# Side-chain substitutions in a minibinder against an archaeal four helix bundle protein

A lysine near the C terminus stood out at this site, offering a binder a backbone hydrogen bond, a long side chain to lean on and a positive charge. It belonged to the target, a four helix bundle protein from Archaea.

Target sequence: MQDFKKLKVWQESRELVKEIYKITEKFPMNEQYGITSQMRRAVTSISANIAEGCGKATQKEFRRFLVIANGSNKEVENFLIISNDLGYVNGVQLGEISQRYEKIGKMLTSLIKKLR

Starting minibinder, 69 residues: SKEAAKRRVVALLKADDGDDASVFLFSPERRELRAAYGGNMDAMLRALLADPEAPESKKQMLRDIFVVN

Co-folded model of the target and the binder:
């Protein structure tokens, strides 16, 4: 078992959760069960799956949850691009947030590769 | 002892010819070293990062993975 609080990738995912919750506060109310809900579910799944993986006894189980977290990170990227297309997120906001999810993606891919 | 436990972890890191994080993350040697530091991950990681016998590539792997205070 691992302490997820000591993992850089978990700390980055924690910050992405804050950023997504903040930016979606300004989305139109008619999206509260649409893209707002979907983005918040996806971003919280990143940190949740990293943490759950840390509770596993084997490297294979740990890696499996990191793969799931990476999928959720891709979902966040998808929803942010769509939010920019719809005018809910401007180009500056997208550029700033993209640095975080790209960093998370690189960290997850690197760690997954190191776990075979 | 702390030093003996650390030497066993450093030996594992030296013996691994790749960047296989599972050797460090899931080894009994790592658990023993953490226990020798009373569960203090920061102290354990600082000691490993300061050890001149630990390969620099392995130290960088640990820095890339872990928050060290």
């Amino acid at each position: 078992m691992q302490d997820f609080k000591k993992l850089k990738v978990w700390q980055e995912s924690r910050e992405l959760v804050k950023e997504i919750y903040k930016i979606t506060e300004k989305f139109p109310m008619n999206e509260q069960y649409g893209i707002t809900s979907q983005m918040r579910r996806a971003v919280t799944s990143i940190s949740a799956n990293i943490a759950e993986g840390c509770g596993k006894a084997t490297q294979k189980e740990f890696r499996r949850f990191l793969v799931i977290a990476n999928g959720s990170n891709k979902e966040v990227e998808n929803f942010l691009i769509i939010s920019n297309d719809l005018g809910y997120v401007n180009g500056v906001q997208l550029g700033e947030i993209s640095q975080r999810y790209e960093k998370i993606g690189k960290m997850l891919t690197s760690l997954i590769k190191k776990l075979r | 002892s702390k030093e003996a436990a650390k030497r066993r972890v450093v030996a594992l890191l030296k013996a691994d010819d790749g960047d296989d994080a599972s050797v460090f993350l899931f080894s009994p040697e790592r658990r023993e070293l953490r226990a020798a530091y009373g569960g203090n991950m920061d102290a354990m990681l600082r000691a490993l990062l300061a050890d001149p016998e630990a390969p620099e590539s392995k130290k960088q792997m640990l820095r890339d993975i872990f928050v060290v205070n």

All the structures and binding effects described here came from computational prediction, and none was measured in a laboratory.

At the start, binder helix 2 lay against target Q2, A57, T58, Q59, F62 and K114. The binder's C-terminal stretch ran along target K6 to K8, and binder D42 formed a salt bridge with target K6. Every substitution below was made in the binder, on the best design so far, which I call the current lead.

## Candidate 1: F26->N and E32->K

When introduced into this binder, F26->N and E32->K impaired predicted binding. In helix 2, binder F26 had rested against target A57, T58, Q59 and F62, whereas asparagine only hydrogen-bonded to the T58 backbone. Binder L25 also shifted its packing from target Q2 to F62 and L115.

Position 32, in helix 3, made no steady contact either way. I suspected the missing ring, though the pair did not isolate it. Neither substitution was kept.

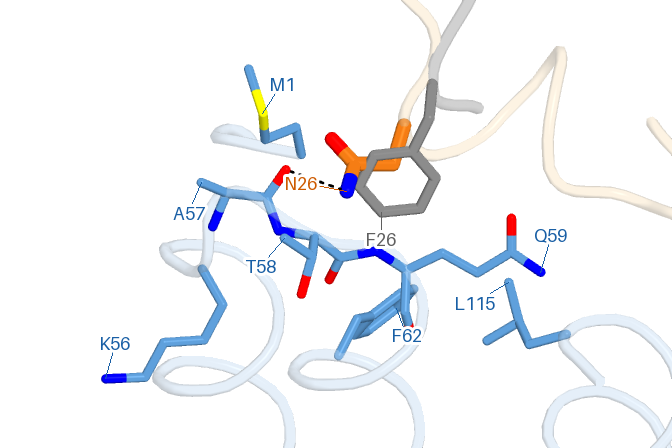
F26->N, with the old side chain gray, the new one orange and target residues, including A57, T58, Q59 and F62, blue. Dashes in these pictures mark polar contacts in a single prediction; the description keeps to bonds found in a majority of the models.

## Candidate 2: S22->P

Binding-wise, the S22->P variant was predicted to be impaired. Binder S22, in helix 2, had hydrogen-bonded to target Q59. Proline touched target Q59 and K114 but lost that bond, and its rigid ring may have fitted poorly so close to the target. The starting design remained the current lead.

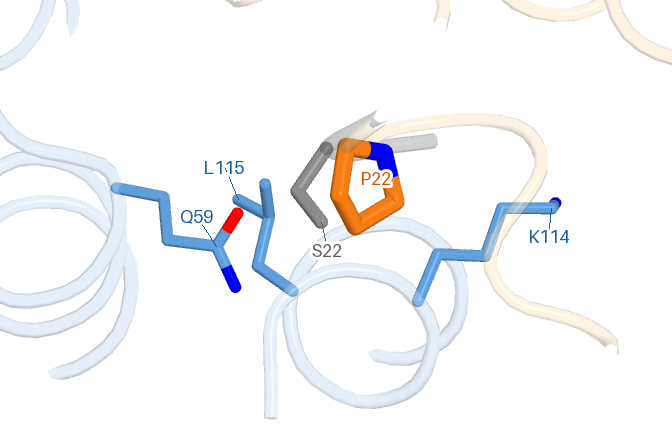
S22->P beside target Q59, K114 and L115.

## Candidate 3: K2->R and R30->F

My read on K2->R with R30->F: probably no real difference in predicted affinity. Binder position 2, in helix 1, had no lasting target contact before or after. In helix 3, phenylalanine gave up the hydrogen bond from binder R30 to target Q2 and replaced it with nothing, which suggested the bond was worth little. The pair was not carried forward.

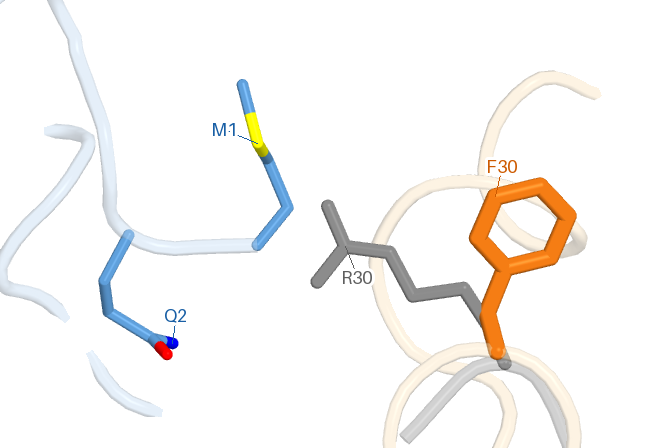
R30->F near target M1 and Q2.

## Candidate 4: S22->G

With S22->G applied, modelled binding to the target was enhanced. Glycine lost serine's hydrogen bond to target Q59 and only grazed Q59, K114 and L115. The contacts alone did not explain the gain, but removing the side chain plausibly let helix 2 sit more comfortably against the target. This became the current lead.

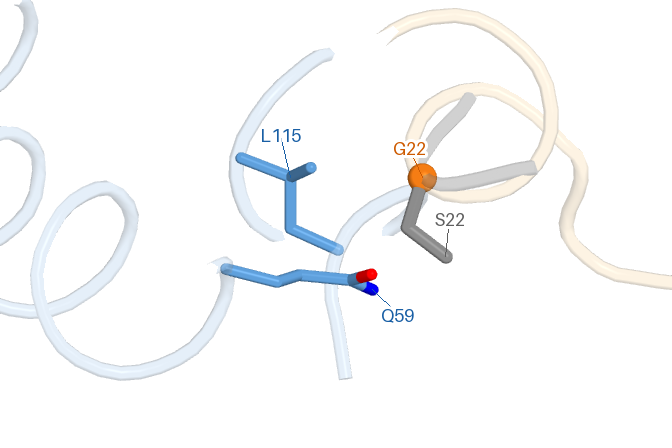
S22->G with target Q59 and L115.

## Candidate 5: R30->Y

Swapped into the current lead, R30->Y boosted predicted binding. Tyrosine merely brushed target Q2, to which arginine had hydrogen-bonded. Elsewhere, binder G22 gained a backbone-to-backbone hydrogen bond with target K114, and binder R34 bonded to the backbone of target M1. The benefit therefore looked indirect, perhaps a small reseating of the binder. Y30 was kept alongside G22.

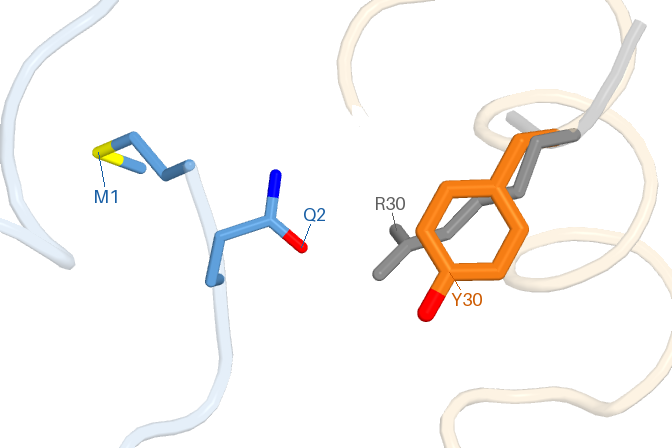
R30->Y near target M1 and Q2.

## Candidate 6: F26->N

The binder with F26->N alone was a far weaker predicted hit than the current lead. Without the ring that had covered target A57, T58, Q59 and F62, the binder could not be placed reliably. A small polar amide presumably could not replace that broad nonpolar face. Binder F26 stayed.

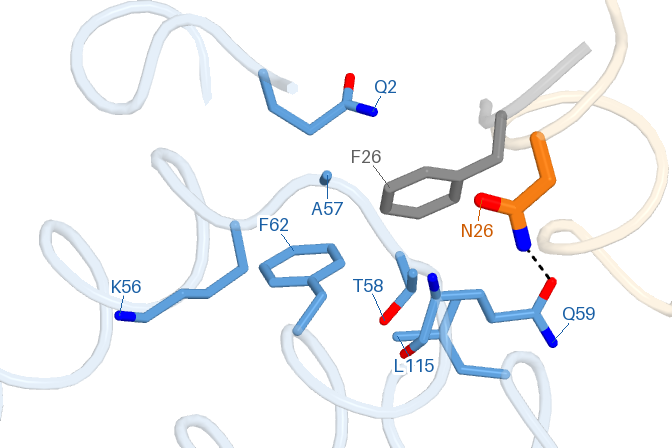
F26->N among target Q2, A57, T58, Q59 and F62.

## Candidate 7: L25->A and F26->N

When introduced together, L25->A and F26->N severely impaired computed binding. Binder L25 had met target Q2 through packing and a backbone hydrogen bond, so this pair trimmed neighbouring contact residues on helix 2. No dependable bound arrangement emerged. Since F26->N had done comparable harm alone, alanine's share was unknown. Both were dropped.

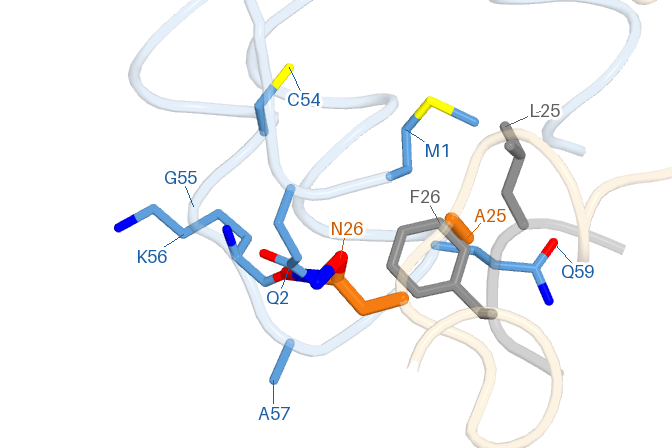
L25->A and F26->N with target residues including M1, Q2, A57 and Q59.

## Candidate 8: G22->H

Binding-wise, the G22->H variant was greatly impaired in the prediction. Histidine pressed against target Q59 and L115, but glycine's backbone bond to target K114 disappeared. So did a salt bridge that the current lead made between binder D19 and that lysine. The ring probably wedged the surfaces apart, and glycine was retained.

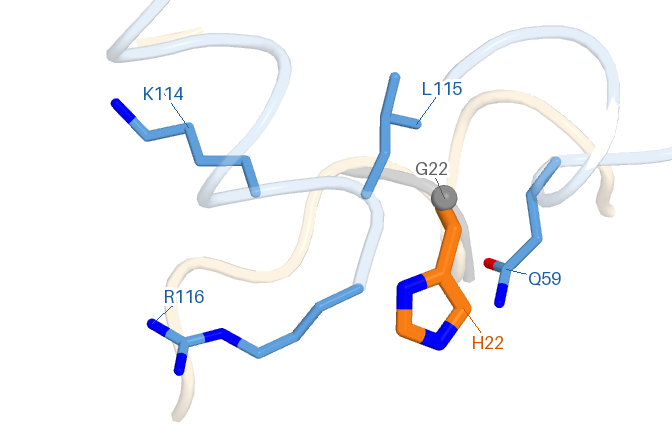
G22->H beside target Q59, K114, L115 and R116.

## Candidate 9: L25->T and V67->Q

My read on L25->T with V67->Q: probably a large loss in predicted affinity. Threonine lost leucine's hold on target Q2 and only skimmed target M1. In the binder's tail, glutamine preserved valine's backbone bonds to target K6 but leaned on target Q11 instead of K6 and K8. Binder D19 and A21 also lost contacts with target K114.

Short, branched threonine may have suited helix 2 poorly, but either substitution could have been responsible. Neither was kept.

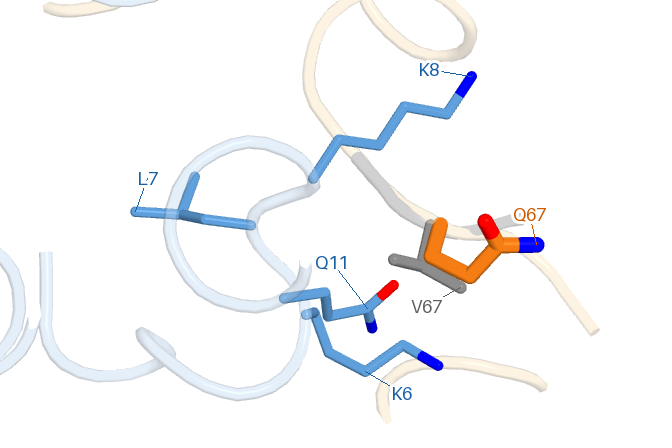
V67->Q alongside target K6, L7, K8 and Q11.

## Candidate 10: V23->K and L25->M

With V23->K and L25->M applied, binding was predicted to be enhanced. Binder position 23, in helix 2, made only glancing contact with target Q59 as either residue. Methionine kept leucine's backbone bond and packing with target Q2 and also reached target F62.

A flexible, sulfur-containing chain sits well against an aromatic ring, so M25 seemed the likelier contributor, though it was never tried alone. Both substitutions entered the current lead.

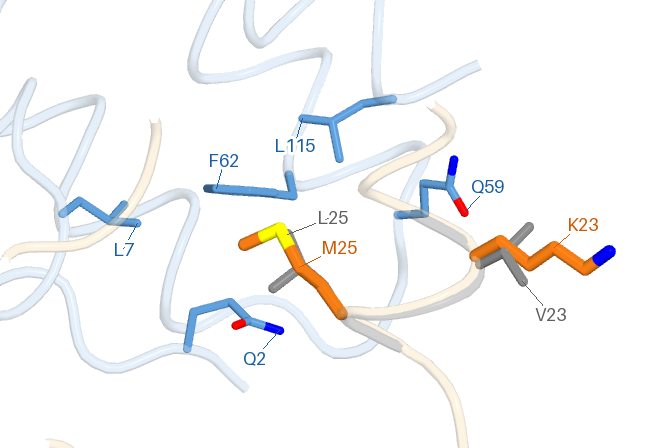
V23->K and L25->M with target Q2, L7, Q59, F62 and L115.

## Candidate 11: F26->N

Swapped into this updated lead, F26->N sharply impaired modelled binding. Binder F26 had by now been touching target Q2 as well as A57, T58, Q59 and F62, and with asparagine the binder's placement became uncertain. The neighbouring methionine apparently could not cover for the ring. The current lead was unchanged.

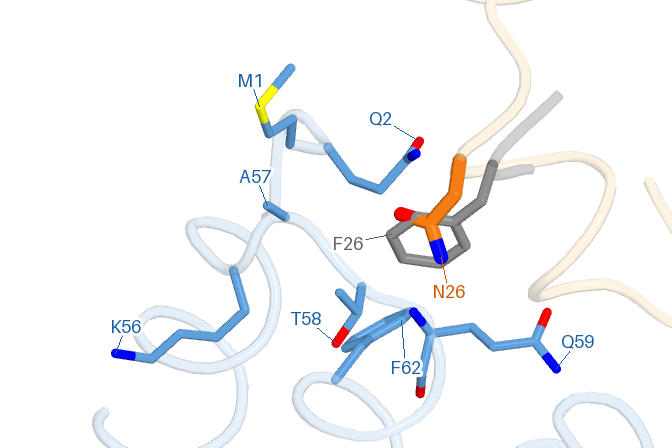
F26->N facing target residues including Q2, T58, Q59 and F62.

## Candidate 12: D20->W and I65->D

The binder with D20->W and I65->D was a much weaker computed hit than the current lead. Binder loop position 20 was marginal to the interface with either side chain. In helix 5, aspartate kept the backbone bond to target K8 but traded isoleucine's packing on target L111 for a salt bridge to target K114.

Meanwhile, that lysine lost its contacts with binder D19 and its backbone bond to binder A21. The new charge may have drawn it away from better partners, although tryptophan could also have disturbed the loop. Both were discarded.

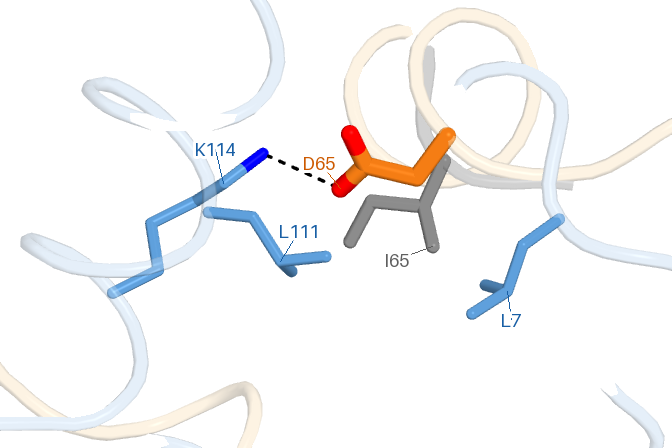
I65->D near target L7, L111 and K114.

## Candidate 13: M25->K

When introduced into this binder, M25->K strongly impaired predicted binding. Lysine still lay against target Q2 and F62 but lost the backbone bond to Q2. Target K114 also lost its salt bridge to binder D19 and its backbone bonds to binder A21 and G22. I inferred that a charge in this partly nonpolar spot unseated helix 2. Methionine stayed.

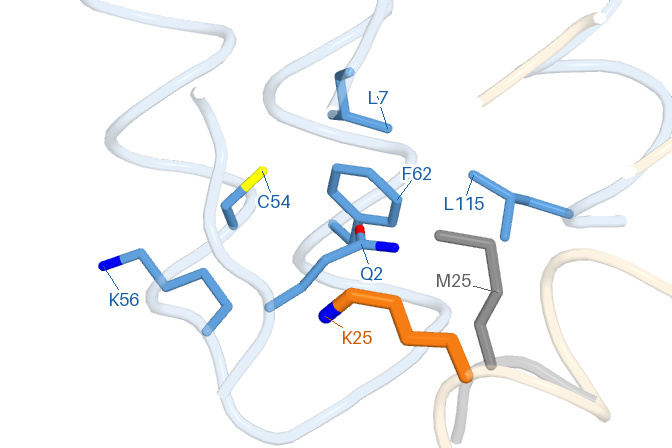
M25->K with target residues including Q2, L7, F62 and L115.

## Candidate 14: F66->D

Binding-wise, the F66->D variant was predicted to be badly impaired. Binder F66, in the C-terminal loop, had nestled against target K6 and L7. The variant gave no trustworthy complex, so its contacts could not be read, but aspartate presumably lacked the nonpolar bulk for that surface. It was not kept.

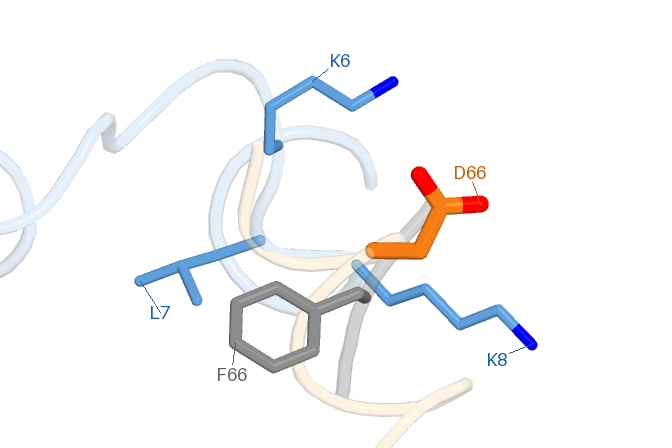
F66->D laid onto the earlier design's pose, beside target K6, L7 and K8.

## Candidate 15: F66->E

My read on F66->E: probably a large loss in computed affinity. Again the ring that had covered target K6 and L7 was gone, and no convincing placement was found. Even with longer reach toward target K6 and K8, an acid seemed unable to substitute for hydrophobic packing. Binder F66 was retained.

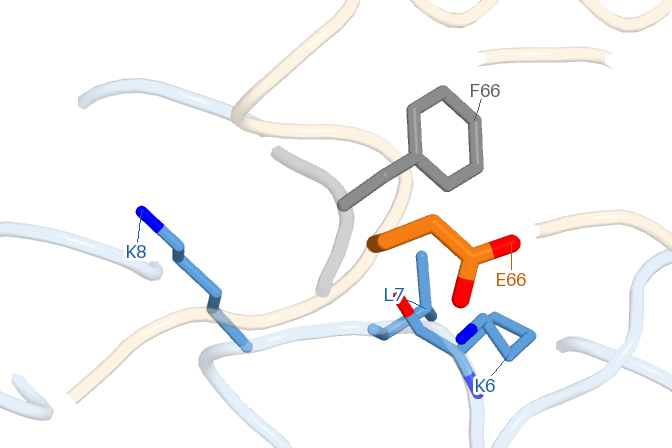
F66->E laid onto the earlier design's pose, beside target K6, L7 and K8.

## Candidate 16: F26->L

With F26->L applied, expected binding was greatly reduced. Leucine still touched target T58 and Q59 but no longer reached Q2, A57 or F62, and binder A21 and G22 lost their backbone bonds to target K114. Hydrophobicity alone appeared insufficient without the ring's size and flat shape. The current lead stood.

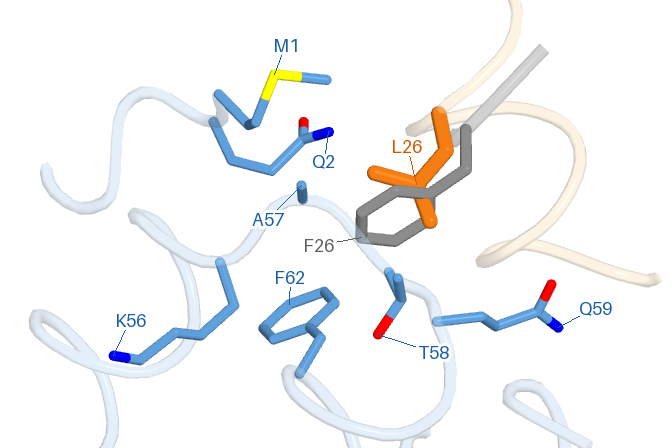
F26->L among target Q2, A57, T58, Q59 and F62.

## Candidate 17: G22->I

Swapped into the current lead, G22->I heavily impaired predicted binding. Isoleucine contacted target L111, K114 and L115, but the backbone bonds from binder positions 21 and 22 to K114 vanished. Binder A21 also stopped packing against that lysine, and binder M25 left target F62. The added bulk probably propped the helix away, and it was rejected.

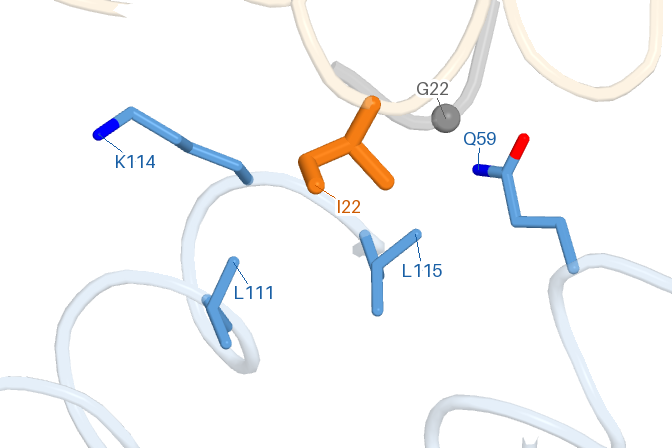
G22->I beside target Q59, L111, K114 and L115.

## Candidate 18: G22->S

The binder with G22->S, restoring the original residue, was a weaker predicted hit than the current lead. Serine kept the backbone bond to target K114 and touched target Q59 and L115, while binder D19 switched its salt bridge from target K114 to R116. The loss was milder than with histidine or isoleucine, consistent with a tight space. Glycine stayed.

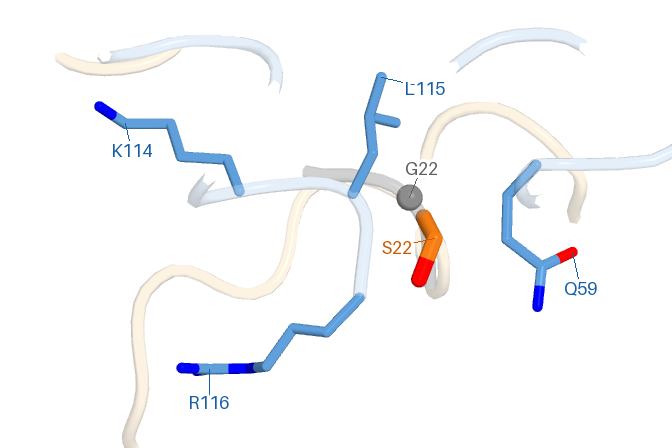
G22->S beside target Q59, K114, L115 and R116.

## The final design: S22->G, V23->K, L25->M and R30->Y

Candidate 10 was the best overall. It was predicted to bind far better than the starting design, with a confidently modelled interface.

Final sequence: SKEAAKRRVVALLKADDGDDAGKFMFSPEYRELRAAYGGNMDAMLRALLADPEAPESKKQMLRDIFVVN

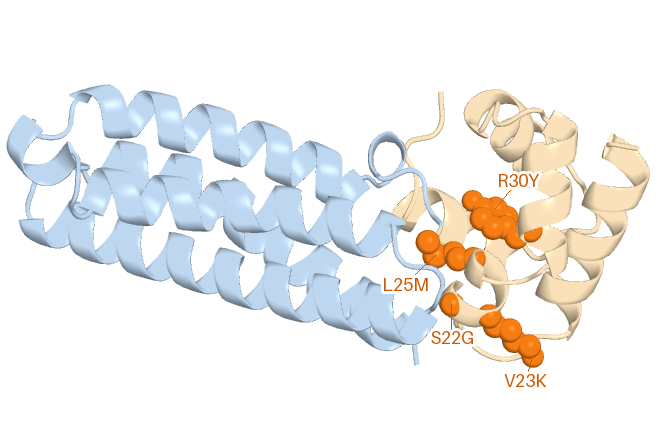
The whole final complex, with the target pale blue, the binder pale orange and the side chains that differ from the start as orange spheres.

## What this target wanted from a binder

On binder helix 2, the predictions favored phenylalanine at 26, spanning target Q2, A57 to Q59 and F62, and an uncharged, hydrophobic side chain at 25, with methionine in the best design. At 22 they favored glycine, apparently so that the binder's backbone could bond to target K114 while binder D19 paired with its charge. Tyrosine at binder position 30 seemed to help indirectly.

At the binder's C terminus, the favored designs kept nonpolar I65, F66 and V67, which together covered target L111 and K6 to K8 and made backbone bonds to K6 and K8. Binder M41, D42, M61 and R63 also made contacts but were never varied.

The predictions argued against bulk at binder position 22, a positive charge at 25, a smaller side chain at 26 and acids at 66, and less certainly against an acid at 65. New side-chain contacts were a poor trade whenever the backbone bonds to target K114 were lost with them.